Q: The target is the antitoxin YezG, with this sequence: MIDESKLTKYYSEIAGKLDEIIPVKWDKISMYAEEVGDVSSVSFYYYTDNCMELHHSGDISEEYNVDEEIFDSLTDELIAINKKLWLEFRNAGESTWCSLTFNLDCNWKFKAKFAYERDNEIGRLEREIRWAYDELGIVPEDEYERELLEEYLKEQGKSL

The starting minibinder is: MNFFESILERALDAGDEKFREKLIKLYEEFQSAEESGDEQAGKYEFMFEKAARRFSRHIAKNQ

Folding the sequences together gives this model.
């Protein structure tokens, strides 16, 4: 069984790192992290301007002229925190999750959700697109990415 | 054609040579890792995905 105080420590570290990575005031953050074999990945969306503007973590360097090397280093630190949290599950003999959803609001209240199954027939990008729609209602601006979402919804008997 | 190949073609068509060169290099690194059975092929795939997605968003904002 995992020590709750250890989990809280990692959640606080994740929240602090997200705050450090985002170079502007933010209203809320939604992080998607995957742990697949020896490969770790992370991306997040965040809202600014009273939740009027939506941003993706991958655009931070260009949007705010942040040094790419500095941004990549901070992202690697976030990945390392997520990996350590994943290792706590494994080391405790618990089931290990495939992905983590971490939602954080401007009052520093957070909610962590774990998924233990993953669609291995699609790539990480498509899994993120599905997650972003299911979690946040986000429709990609890119036509190719939107097509992937539309196919996903069609399989469920839905449409945009 | 998968998403990555589609983005690479769009980069070639867009004529942004700096972005194109970065995408091609990352794609070739991913392909090489995958062909050699590198355990870290997924890491190279993620690096390519990040660059490709940034390119897609960059084009959308500058049009």
């Amino acid at each position: 069984m995992i020590d709750e105080s250890k989990l809280t420590k990692y959640y606080s570290e994740i929240a602090g790192k997200l705050d450090e990575i985002i170079p502007v005031k933010w209203d809320k953050i939604s992080m998607y992290a995957e742990e697949v074999g020896d490969v770790s990945s992370v991306s997040f969306y965040y809202y600014t301007d009273n939740c009027m503007e939506l941003h993706h973590s991958g655009d931070i360097s260009e949007e705010y002229n942040v040094d790419e090397e500095i941004f990549d280093s901070l992202t690697d630190e976030l990945i390392a925190i997520n990996k350590k949290l994943w290792l706590e599950f494994r080391n405790a003999g618990e089931s290990t999750w495939c992905s983590l959803t971490f939602n954080l609001d401007c009052n520093w209240k957070f909610k962590a959700k774990f998924a233990y199954e993953r669609d291995n027939e699609i790539g990480r990008l498509e899994r993120e697109i599905r997650w972003a729609y299911d979690e946040l209602g986000i429709v990609p601006e890119d036509e190719y990415e939107r097509e992937l979402l539309e196919e996903y919804l069609k399989e469920q008997g839905k449409s945009l | 054609m998968n998403f990555f190949e589609s983005i690479l073609e769009r980069a070639l068509d867009a004529g942004d040579e700096k972005f194109r060169e970065k995408l091609i290099k990352l794609y070739e690194e991913f392909q090489s890792a995958e062909e050699s059975g590198d355990e870290q092929a997924g890491k190279y795939e993620f690096m390519f995905e990040k660059a490709a997605r940034r390119f897609s968003r960059h084009i959308a904002k500058n049009q």

A: All structures and effects on binding discussed here are computed predictions, not measurements.

Q: What's the likely effect of M1→P, F3→M, R10→L and E39→I in the binder?

A: A loss in binding is predicted, so the starting sequence remains the working design. Originally, binder F3 rests against target L125 and Y144, and binder R10 forms a salt bridge with target D142. The variant cannot be placed reliably on the target. Losing those contacts may be why, but no single substitution can be blamed.

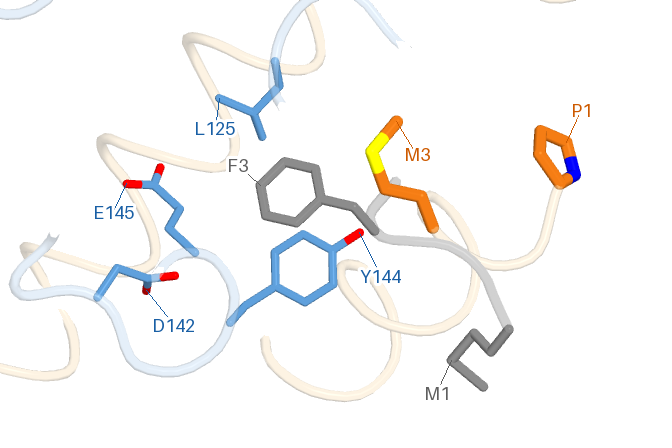
F3→M and M1→P near target L125, D142 and Y144, with old side chains gray, new ones orange and target residues blue. Throughout, dashed lines are the polar contacts of just the one model drawn; the text follows the consensus of the predictions, so the two can differ.

Q: Should the variant with N2→Q and R53→Y bind worse than the working design?

A: Yes, it is predicted to bind worse, with no dependable binding position. Binder N2 only grazes the target, but R53, in helix 3, forms salt bridges with target E128 and E145. Tyrosine has no positive charge to offer them, making it the likelier culprit.

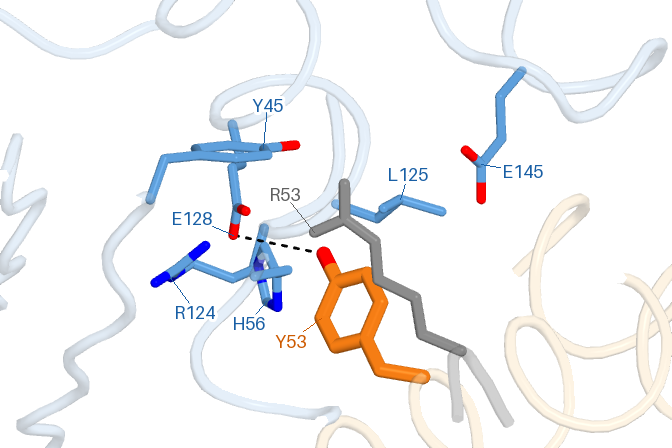
R53→Y among target Y45, H56, L125, E128 and E145.

Q: Evaluate F3→H, G42→M, E49→R and R54→F against the working design.

A: This design probably underperforms it. It gives up the salt bridges from binder E49 to target R124 and from binder R54 to target E68, and makes position 3 more polar. Any of these could matter, and the placement is too uncertain to show what the new side chains do.

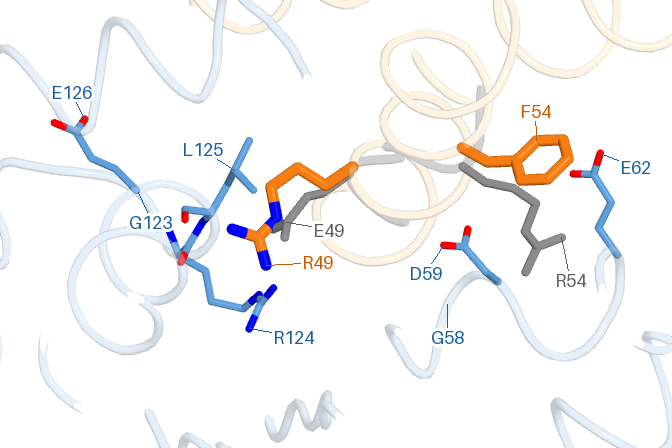
R54→F and E49→R, laid onto the earlier design's pose, near target D59, E62, R124 and L125.

Q: What's the likely effect of E49→Y with H58→A?

A: Binding is predicted to weaken. Tyrosine cannot keep binder E49's salt bridge to target R124, and alanine cannot reproduce binder H58's hydrogen bond to target E62. No trustworthy arrangement of the complex emerges, so these explanations are inferences from the old contacts.

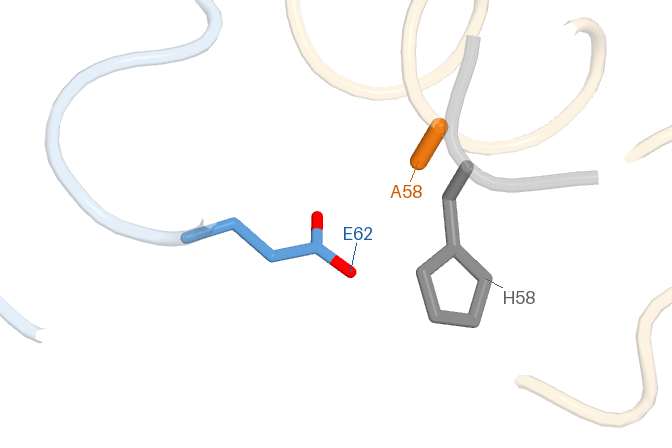
H58→A beside target E62.

Q: Should F46→Y, E49→Q, R54→K and A60→H together weaken binding?

A: No, they are predicted to strengthen it greatly, and this becomes the working design. Binder Y46 still lies against target S41 and R124, and adds a hydrogen bond to the backbone of target V42. Binder Q49 trades a salt bridge for hydrogen bonds to target R124 and E128, removing a negative charge near E128.

Binder K54 preserves the bridge to target E68. Where alanine had no lasting contact, binder H60 meets target E141 and D142 and hydrogen-bonds to the E141 backbone. Several of these changes look helpful, but their shares cannot be separated.

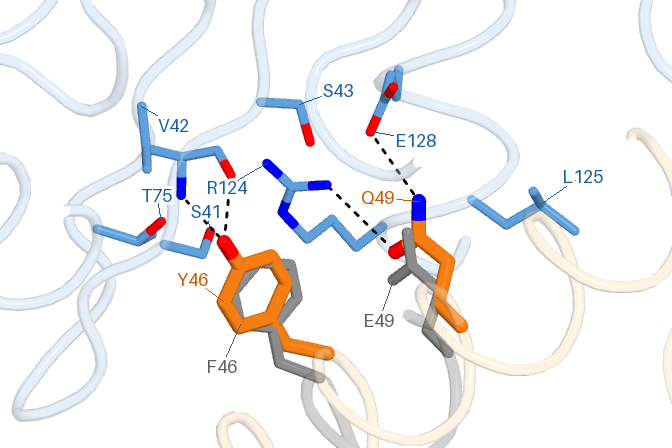
F46→Y and E49→Q near target S41, V42, R124 and E128.

Q: How does R10→A compare with the working design?

A: It probably falls far short. Alanine removes the salt bridge between binder R10 and target D142, and the binder no longer has a convincing placement. As this is the only substitution, the arginine appears important here, plausibly because it complements an acidic target loop.

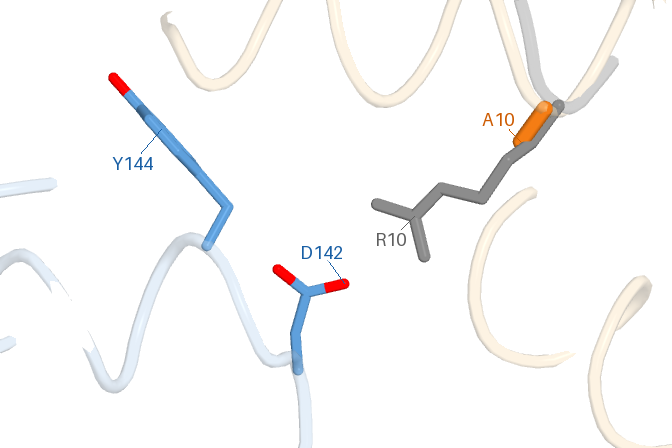
R10→A near target D142 and Y144.

Q: What's the likely effect of E39→P?

A: A gain in binding is expected, and the substitution is carried forward. Binder E39 sits in a loop close to target D38, another negative charge. Proline only brushes target D38 and V39, while neighboring binder Q40 gains a hydrogen bond to the D38 backbone. Relief of repulsion, perhaps with a stiffer loop, could explain the gain.

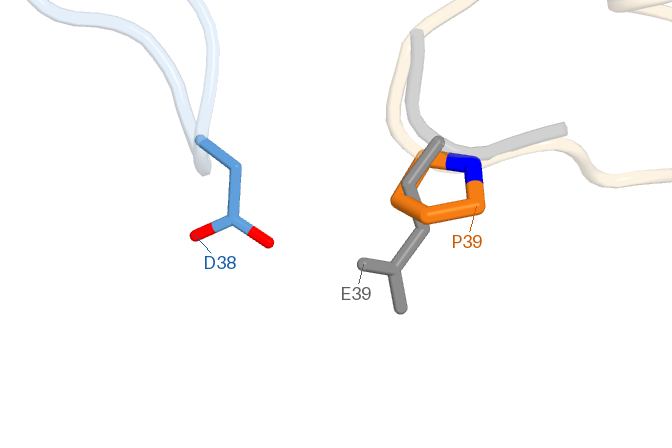
E39→P beside target D38.

Q: Should the S56→L variant bind worse than the working design?

A: Yes, it is expected to bind far worse. Binder S56, in helix 3, hydrogen-bonds to target D142, which leucine hardly reaches. Binder M1 also loses contact with target Y144, and binder F3 with target D142 and E145. A polar contact seems to be lost without useful packing in return.

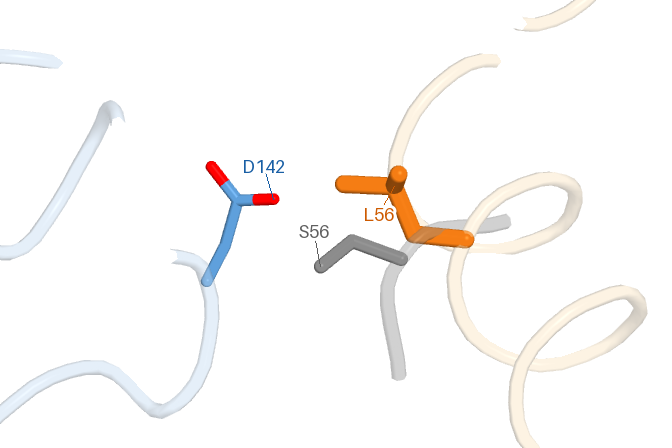
S56→L beside target D142.

Q: Evaluate S6→Y together with S56→L.

A: The pair probably outperforms the working design, and both are kept. Binder S6, in helix 1, touches target Y144; tyrosine keeps that contact and also lies against target D142 and hydrogen-bonds to it. Binder L56 now settles against target D142 and E145, and binder H60 gains a hydrogen bond to D142.

Since leucine alone fares badly, Y6 makes the difference, perhaps by taking over as a polar partner for target D142. Whether Y6 helps without L56 is unknown.

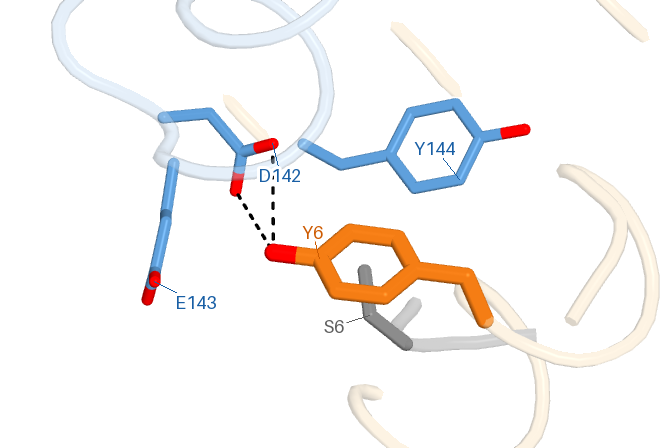
S6→Y near target D142, E143 and Y144.

Q: What's the likely effect of Y46→S and R57→T?

A: A large loss in binding is predicted. Binder Y46 spans target S41, V42 and R124, while binder R57 lies along target H56 and forms a salt bridge with target D59. The much shorter replacements presumably cannot maintain these contacts, though the modelled complex is too uncertain to confirm that.

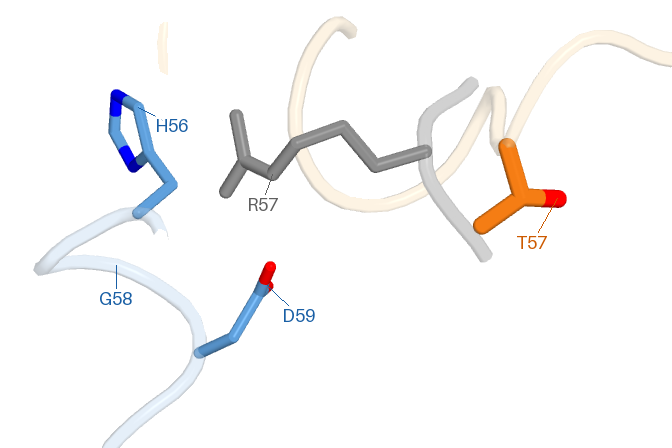
R57→T, laid onto the earlier design's pose, near target H56, G58 and D59.

Q: Should a design with P39→H and R53→W bind worse?

A: Yes, far worse by prediction. Binder position 39 only skims target D38 either way. Binder W53 contacts target L125 and E128 and hydrogen-bonds to target E145, but arginine's salt bridges to those glutamates are gone. As with tyrosine earlier, an aromatic ring seems a poor substitute for the charge, although neither is tried alone.

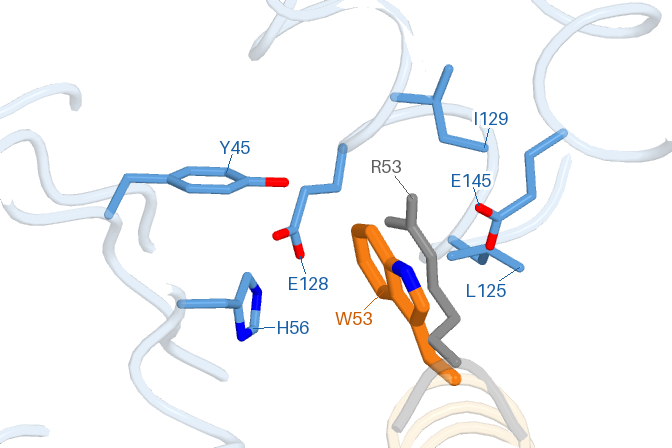
R53→W among target H56, L125, E128 and E145.

Q: How do Q31→L, S36→A, Q40→L and Q49→E compare with the working design?

A: They probably match it, and are not adopted. Binder positions 31 and 36, in helix 2, make no persistent target contact before or after. Binder L40 loses a faint contact with target D38, and E49 sits more loosely against target L125 than glutamine does. These changes appear tolerable together.

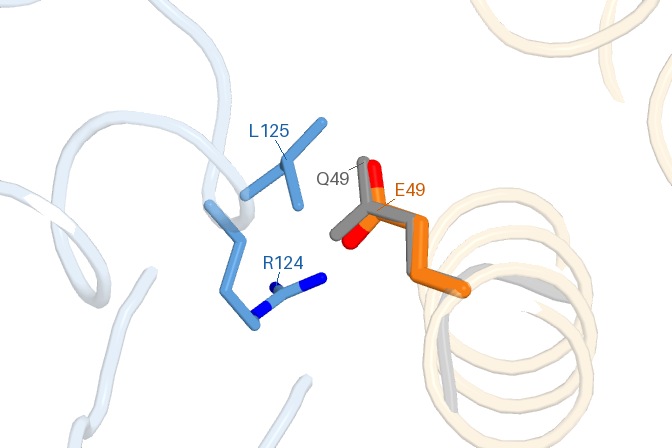
Q49→E near target R124 and L125.

Q: What's the likely effect of Q49→E, K54→R, H60→Q and K61→R?

A: Binding is predicted to be much weaker. Binder E49 hydrogen-bonds to the backbone of target L125, position 54 moves its salt bridge from target E62, its current partner, to E68, and position 61 stays unengaged. Binder Q60 still touches target E141 but loses histidine's packing and hydrogen bond with target D142. That loss is a plausible cause, though it is not isolated.

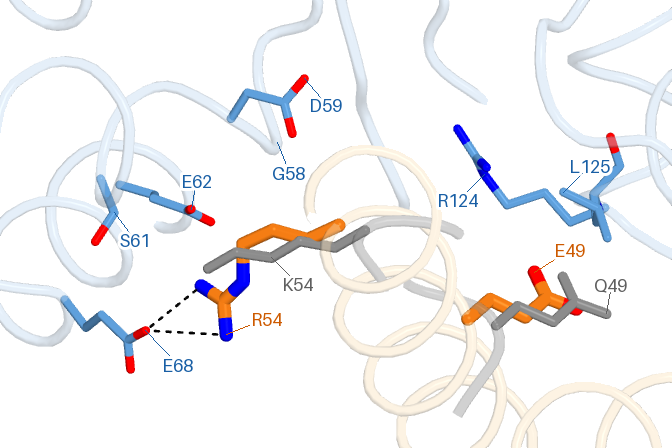
K54→R and Q49→E near target G58, E62, E68 and L125.

Q: Should the variant with I7→V and K61→R bind worse than the working design?

A: No, it is predicted to bind better, and both substitutions are carried forward. Binder position 7 has no sustained target contact with either side chain. Unlike the lysine, binder R61 here forms salt bridges with target D59 and E62, and binder H58 gains a hydrogen bond to E62. That points to the arginine, but it makes no such bridges in the previous design, and valine may contribute indirectly.

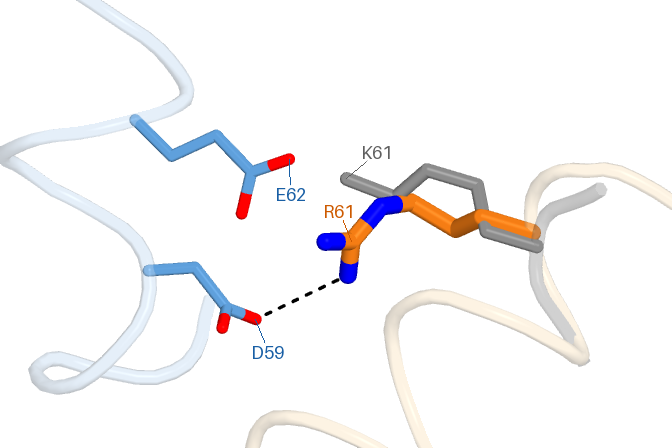
K61→R beside target D59 and E62.

Q: Evaluate R57→I against the working design.

A: It probably underperforms. Isoleucine still fits against target H56 and D59, but lacks arginine's hydrogen bond to the former and salt bridge to the latter. Other contacts shift in both directions. Packing alone seems insufficient at this position.

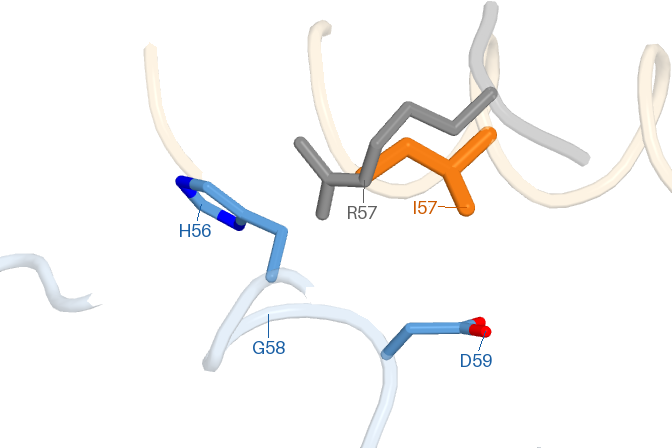
R57→I near target H56, G58 and D59.

Q: What's the likely effect of E45→V and Y46→F?

A: A loss in binding is expected. Binder E45 has only a glancing contact with target R124, which valine drops. Binder F46 stays against target S41 and R124 but has no hydroxyl to bond with the backbone of target V42. This suggests the hydroxyl matters, although valine could share the blame.

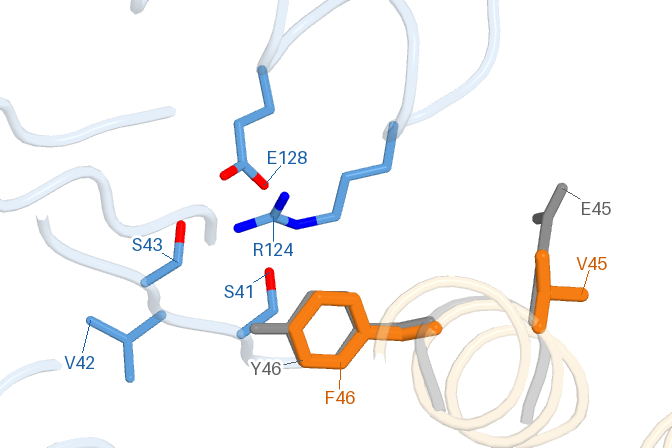
Y46→F and E45→V near target S41, V42 and R124.

Q: Should K43→E with Q49→R weaken binding?

A: Yes, a large drop is predicted. Binder position 43 is at the fringe of target V39 in both designs. Binder Q49 rests on target L125 and hydrogen-bonds to its backbone, whereas arginine scarcely meets it. Binder Q40 also loses its bond to target D38. A positive charge near target R124 may be unfavorable, but K43→E cannot be excluded.

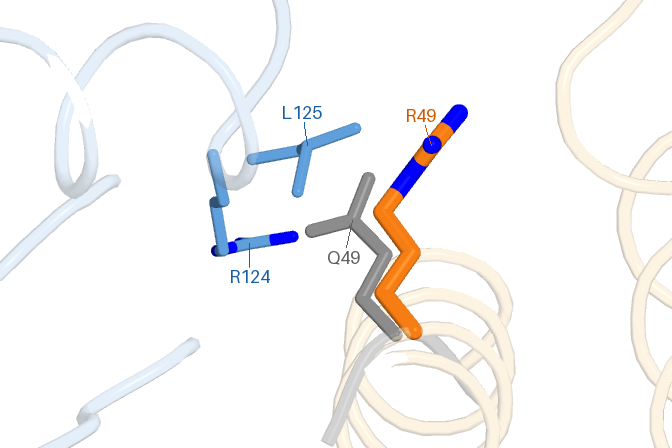
Q49→R near target R124 and L125.

Q: How does L12→I compare with the working design?

A: It probably performs about the same, so L12 stays. Neither side chain at this helix 1 position keeps contact with the target, which fits a neutral exchange of similar hydrophobic residues.

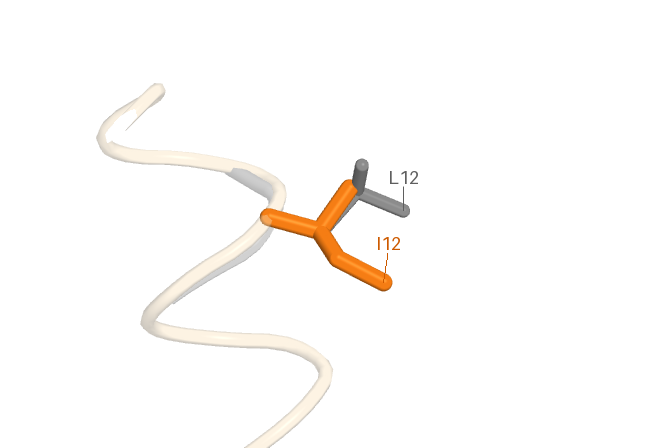
L12→I, with no target residue close enough to be drawn.

Q: Which design comes out best overall?

A: The one carrying S6→Y, I7→V, E39→P, F46→Y, E49→Q, R54→K, S56→L, A60→H and K61→R. It is predicted to bind far better than the start, with a confidently modelled interface.

Its sequence is: MNFFEYVLERALDAGDEKFREKLIKLYEEFQSAEESGDPQAGKYEYMFQKAARKFLRHIHRNQ

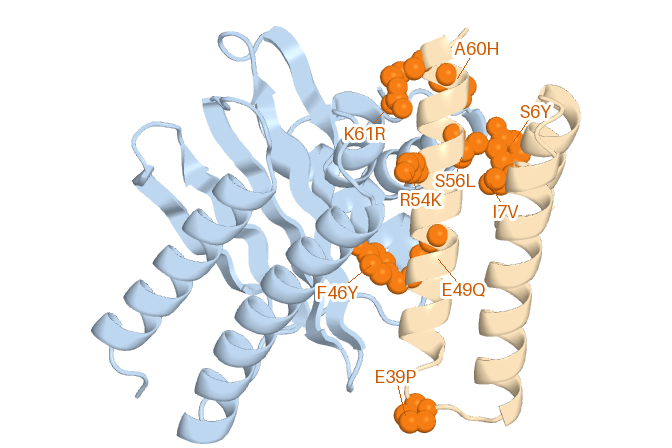
The final complex, with the target pale blue, the binder pale orange and side chains that differ from the start as orange spheres.

Q: What does this target want from a binder?

A: The predictions favor positive charges facing its acidic patches: binder R53 for target E128 and E145, R57 for target D59, and probably R61 for target D59 and E62, with binder H58 also bonding to E62. They also favor keeping binder R10, although its early bridge to target D142 is not among the final contacts.

Elsewhere they favor rings that pack and often hydrogen-bond too: binder F3 against target L125 and Y144, Y6 against target D142 and Y144, H60 against target E141 and D142, and Y46 reaching the target V42 backbone. Binder L56 is favored only alongside Y6. Neutral glutamine suits binder position 49, between oppositely charged target R124 and E128, though glutamate can be tolerated.

The predictions argue against a negative charge beside target D38, uncharged replacements for binder R53 or R57, and removing a polar partner of target D142 without supplying another. Designs with arginine or tyrosine at binder position 49, or serine at 46, also fare poorly, though each carries other substitutions.